# A minibinder against the copper chaperone CopZ

Our target was the copper chaperone CopZ from Clostridium.

Target sequence: MEKIHYEVSGIINSDRKTKIKNSLDKIGGVQKVEVDVARGTVDVNFNTPATSEVIEQSIEKQGCIILN

Starting binder sequence: NDDAELDAGGEAPDNPDTVQEKLEMLAGLRHSINLLMAAKPGTRKFRRLIVVLREYIENARKQEFPKRLKKMKRRTIREGKRVLRAAEAQ

Backbone model:
Amino acid sequence: MEKIHYEVSGIINSDRKTKIKNSLDKIGGVQKVEVDVARGTVDVNFNTPATSEVIEQSIEKQGCIILN
Amino acid sequence: NDDAELDAGGEAPDNPDTVQEKLEMLAGLRHSINLLMAAKPGTRKFRRLIVVLREYIENARKQEFPKRLKKMKRRTIREGKRVLRAAEAQ
């Protein structure tokens, strides 16, 4: 079980939060997704076959900027 | 005119869930302002932050807000627009 914390800009509203969560939930191996609009964070628990690269690409596709 | 530039949304219900949602939206907008102010001009990150701040401003401007949050909404958007214009002039 891998865990990653992302600091993110561009989670502009609850609709984008939902799109991010739904996009990440579809990735095989993703177990838990927490998106915090006010803090601008995304926390992901995952196993194989999910990778950090695929997760990060999905976040950025939603119009977000990973800051860390 | 002035009001439309800062507030093009209607009035939202004044319940705890809606108030929390709109406060979170304004906090995200505030954070985006701070990030752009801290970013180094001329970098890819700086240019991307301009785009993101513009998105935060337009989204907030169009959203309905509870009446008691309208002053905060306008003030936050006004500052966001000021910072955006300054960044675009660089």

Every structure and binding outcome here was predicted by computer, and none was measured in an experiment.

## Helix 3 and the loop around the target's Ile12

Let's begin with E21Y/R48K, which scored level with the starting design. On binder helix 2, Glu21 had hydrogen-bonded to the target's Ser14, whereas tyrosine only brushed Asn13 and Ser14. On helix 3, Lys48 lay against the target's Ile65, as arginine had. The binder shifted its placement, and the start remained the incumbent, the design to beat.

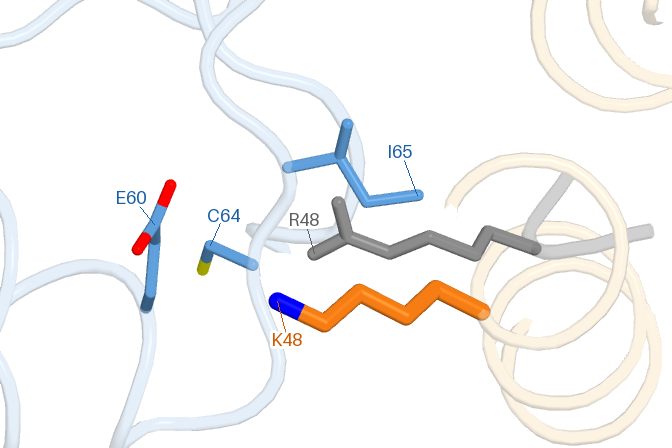
R48K near the target's Glu60, Cys64 and Ile65, with the old side chain gray, the new one orange and target residues blue. The close-ups each come from a single predicted structure, whose polar contacts are dashed; the text goes by what most predictions agree on, which may be fewer bonds.

K45F/Y56S, both on helix 3, came out behind in the prediction. Phe45 rested on the target's Ile65 and Leu67, where lysine had only grazed Leu67. But Tyr56 had nestled against the target's Gly10, Ile11 and Ile12, hydrogen-bonding to the backbone of the first two, and serine hardly reached Ile12. That loss probably outweighed any gain.

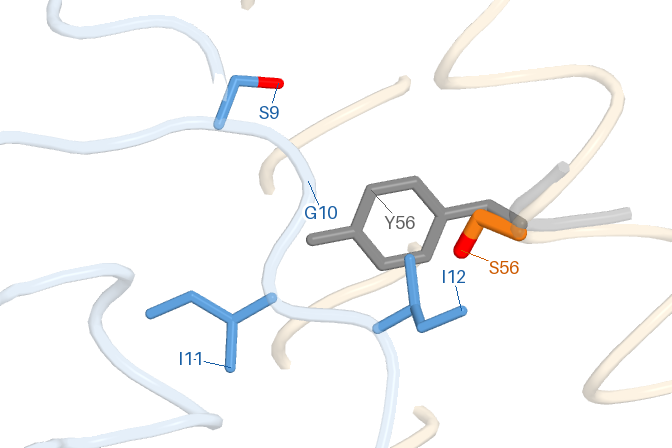
Y56S beside the target's Ser9, Gly10, Ile11 and Ile12.

The mutant L35I/E55W scored far below the incumbent. Leu35, on binder helix 2, had touched the target's Leu67, and Glu55, on helix 3, had formed a salt bridge with its Arg16. No reliable complex emerged. Losing the charge pair was a plausible cause, though either mutation could have contributed.

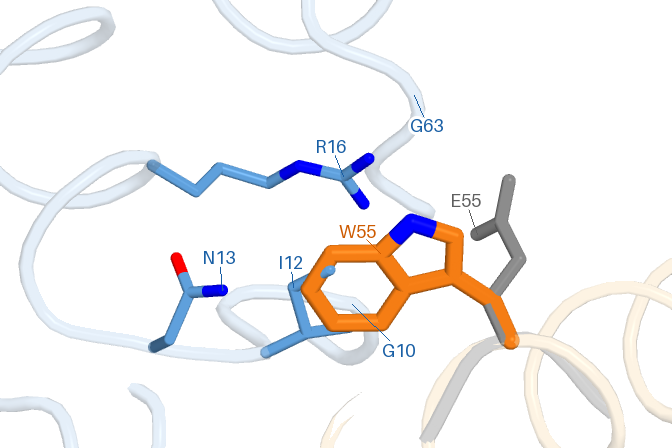
E55W overlaid on the incumbent's pose, near the target's Ile12, Asn13 and Arg16.

Y56Q, on its own, gave a far poorer predicted binder, with no dependable placement on CopZ. Glutamine can form hydrogen bonds, but it lacks tyrosine's reach and flat ring, so polarity alone apparently could not hold the target's loop.

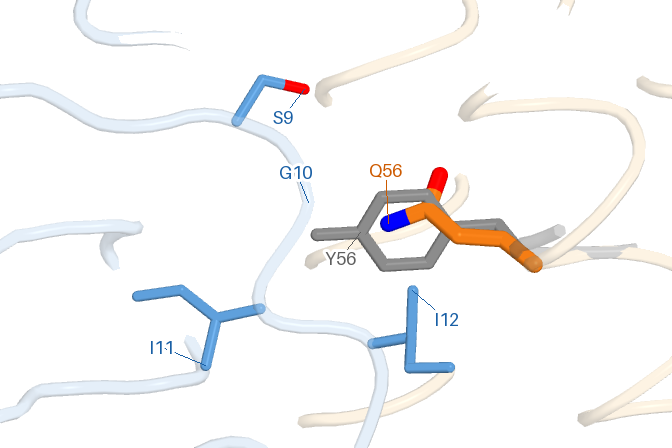
Y56Q superimposed on the incumbent's pose, beside target residues Ser9 to Ile12.

With R48L/V52L, the design came out behind. Leu48 still met the target's Ile65. A helical turn away, Leu52 kept valine's contact with Ile65 and added Ser9 and Gly10, but the binder's Asn59 lost its hydrogen bond to the target's Ile12 backbone. Notice that broader packing did not guarantee a better result.

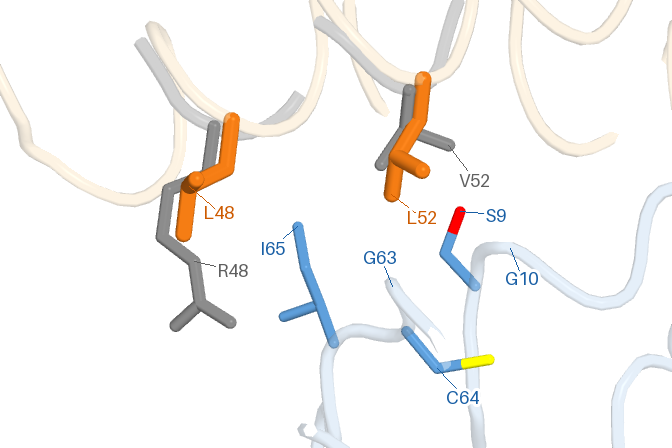
R48L/V52L facing the target's Ser9, Gly10 and Ile65.

Y56L was predicted to be severely damaging, and the binder's position became uncertain. Leucine offered hydrophobic bulk, but neither an aromatic face nor a hydroxyl for the target's backbone. A greasy side chain did not seem to be enough either.

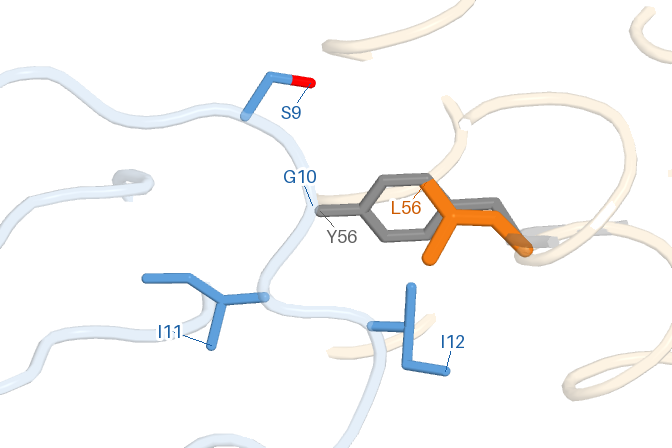
Y56L laid onto the incumbent's pose, next to the target's Gly10, Ile11 and Ile12.

Next came E21A/E55P, which scored far below the incumbent. It removed the binder's partners for both Ser14 and Arg16 of the target, and put proline, a helix breaker, into helix 3. Without a trustworthy complex or single mutants, these possible causes could not be separated.

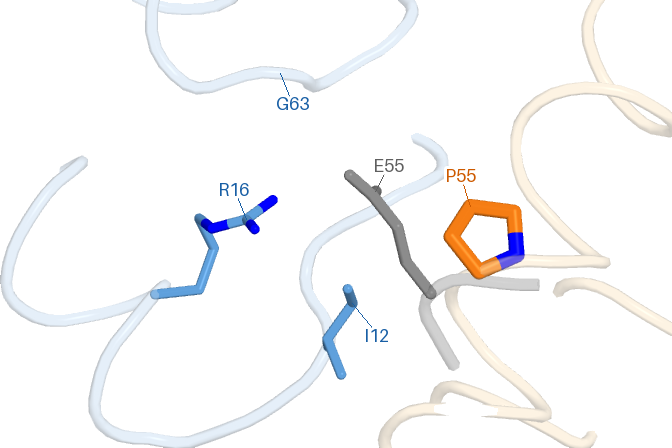
E55P with the target's Ile12, Arg16 and Gly63.

N59S was predicted to be tolerated, leaving the incumbent in place. On helix 3, Asn59 had lain against the target's Ile12 and Asn13 and hydrogen-bonded to both. Serine kept only the bond to Asn13, and the binder's Tyr56 lost its bond to the Gly10 backbone. Part of this network therefore looked dispensable.

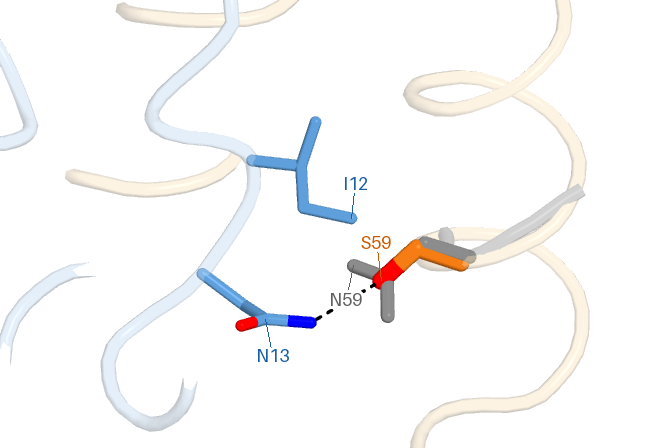
N59S alongside the target's Ile12 and Asn13.

Y56N came out far behind in the prediction, without a convincing bound arrangement. Asparagine is even shorter than glutamine, and presumably could neither cover the target's loop nor reach its backbone as tyrosine had.

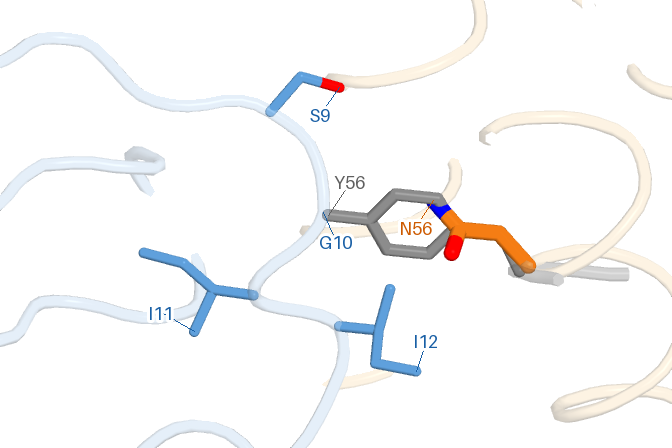
Y56N by the target's loop from Ser9 to Ile12.

## Around the target's Ile65 and Gly10

R48W made a poorer predicted binder. Tryptophan leaned on the target's Ile65 just as arginine had, so the contacts did not explain the drop. Given the earlier tolerance of lysine, a flexible, positively charged side chain may have suited this position.

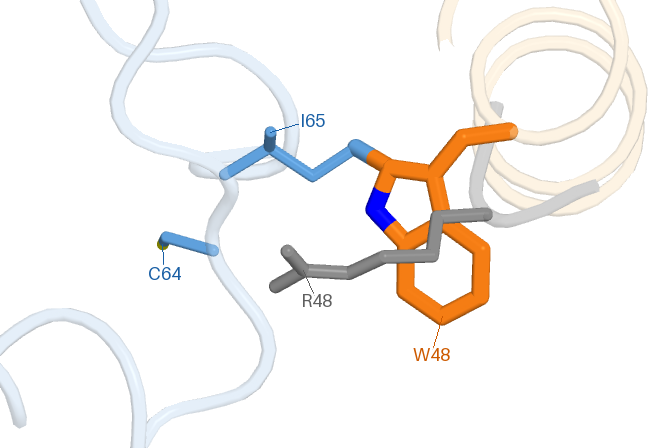
R48W next to the target's Cys64 and Ile65.

The mutation V52E scored far below the incumbent. Valine had sat against the target's Ile65, and with glutamate the binder could not be placed with confidence. A likely reason was the cost of burying a negative charge beside a hydrophobic side chain.

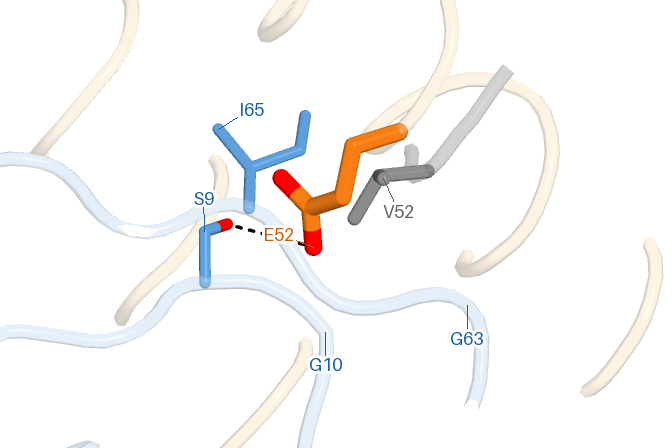
V52E among the target's Ser9, Gly10, Gly63 and Ile65.

For S32K/Y56F, the prediction was heavy damage, and no clear binding mode appeared. Ser32, on binder helix 2, had only skimmed the target's Ser9, while phenylalanine kept the ring of Tyr56 without its hydrogen-bonding hydroxyl. We might blame that missing hydroxyl, but the longer, charged Lys32 could also have interfered.

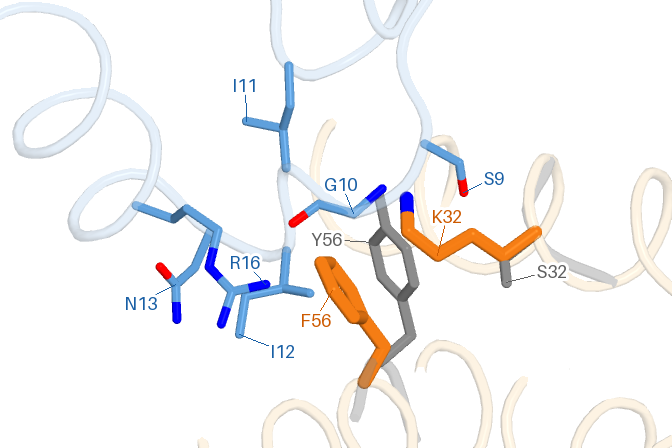
S32K/Y56F overlaid on the incumbent's pose, with target residues Ser9 to Asn13 and Arg16.

## The surface spanning the target's Leu67, Ile65 and Ser9

K45F alone came out ahead and became the incumbent. Where lysine had scarcely reached the target's Leu67, phenylalanine covered both Ile65 and Leu67, a sensible match for two hydrophobic side chains. Recall that K45F had fallen behind when paired with Y56S. This result pointed to the serine as the cause.

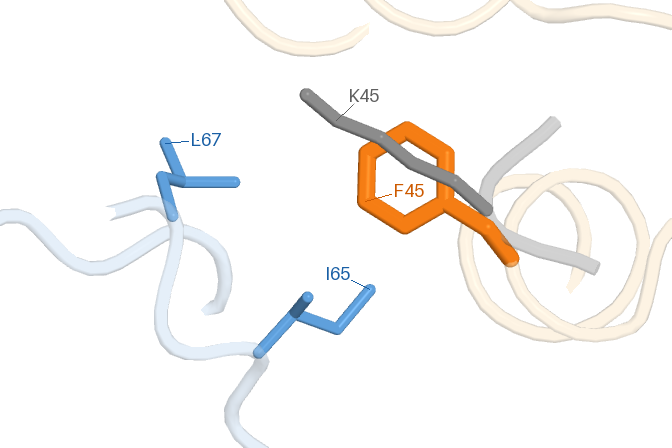
K45F facing the target's Ile65 and Leu67.

Built on that design, R44K/F45L scored above it and took over as incumbent. Position 44 on helix 3 made no lasting target contact with either side chain, and Leu45 touched Ile65 and Leu67 more lightly than phenylalanine had. Elsewhere, the binder's Glu21 settled against the target's Ser14 and regained the hydrogen bond seen at the start, while Glu24 picked up the target's Val37. The binder's Arg48 lost a hydrogen bond to the Cys64 backbone. The benefit may have come from a small reseating, but neither mutation could be credited alone.

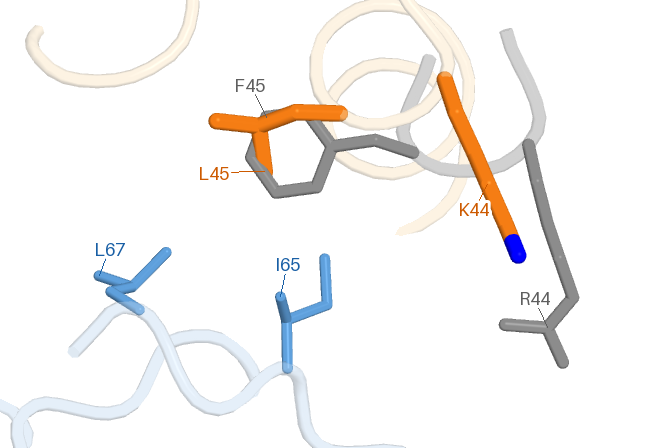
R44K/F45L with the target's Ile65 and Leu67.

V52I came out about even with this incumbent and was not kept. Isoleucine preserved the contact with the target's Ile65 and extended to Ser9 and Gly10, while the binder's Tyr56 lost its bond to the Gly10 backbone. Perhaps gain and loss cancelled.

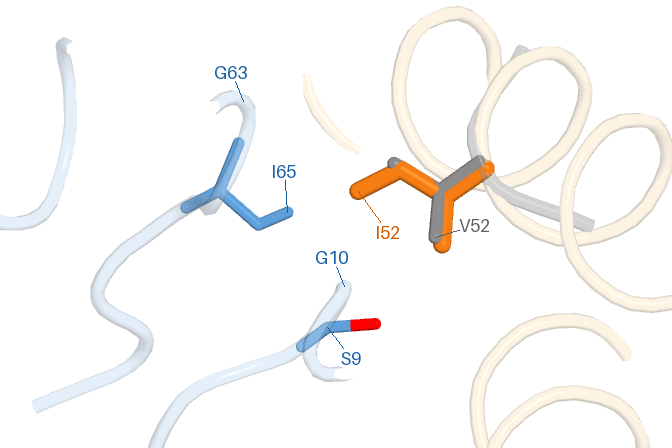
V52I near the target's Ser9, Gly10, Gly63 and Ile65.

R48V was predicted to be damaging. Val48 still touched the target's Ile65, but the binder's Val52 no longer did. As with leucine and tryptophan, a hydrophobic replacement accompanied a poorer result, suggesting that arginine supplied more than packing.

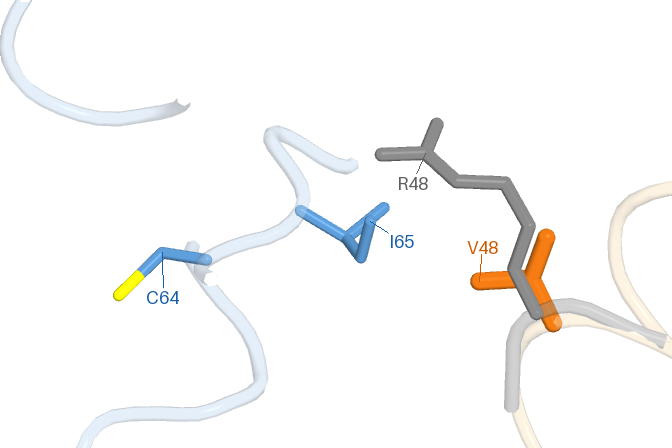
R48V beside the target's Cys64 and Ile65.

V52S gave a better predicted binder and was carried forward. Serine traded valine's contact with the target's Ile65 for a hydrogen bond to Ser9, and the binder's Leu35 now reached Ser9 too. A small, neutral hydroxyl seemed to suit this spot, where extra bulk had brought no advantage and a negative charge had been very costly.

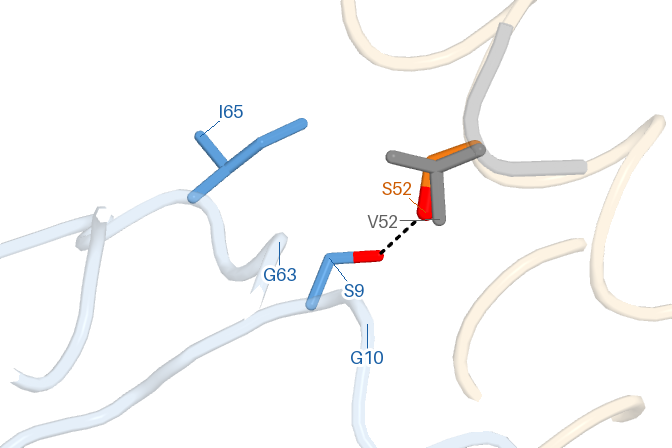
V52S amid the target's Ser9, Gly10, Gly63 and Ile65.

## The interface as a whole

The best design overall carried R44K/K45L/V52S relative to the start. It scored far above that design, and its interface was predicted with confidence.

Final binder sequence: NDDAELDAGGEAPDNPDTVQEKLEMLAGLRHSINLLMAAKPGTKLFRRLIVSLREYIENARKQEFPKRLKKMKRRTIREGKRVLRAAEAQ

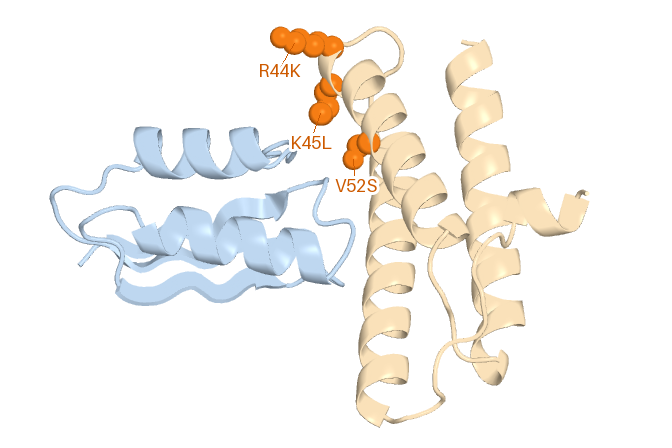
The final complex, with CopZ pale blue, the binder pale orange and the side chains of R44K/K45L/V52S as orange spheres.

So what did CopZ want from a binder? Above all, the predictions favored tyrosine at binder position 56, with its ring against the target's Gly10 to Ile12 and its hydroxyl available to the loop's backbone. Every mutant that replaced it fell behind. They also favored a small hydrogen-bonding residue at 52, facing the target's Ser9, and a long, positive one at 48, beside Ile65. At 45, phenylalanine beat lysine, and leucine did better still in company with Lys44.

The best design kept Glu55 paired with the target's Arg16, and Asn59 bonded to Ile12 and Asn13, although serine was tolerated at 59. From helix 2, Glu21 met the target's Ser14, Glu24 and Ala27 met Ala38, and Leu35 met Ser9 and Leu67. Neither these helix 2 residues nor Glu55 was ever mutated alone, so their individual worth remained uncertain.

The predictions argued against giving up Tyr56, placing a negative charge at 52 or making 48 hydrophobic. Less certainly, because the evidence came from double mutants, they also disfavored tryptophan or proline at 55.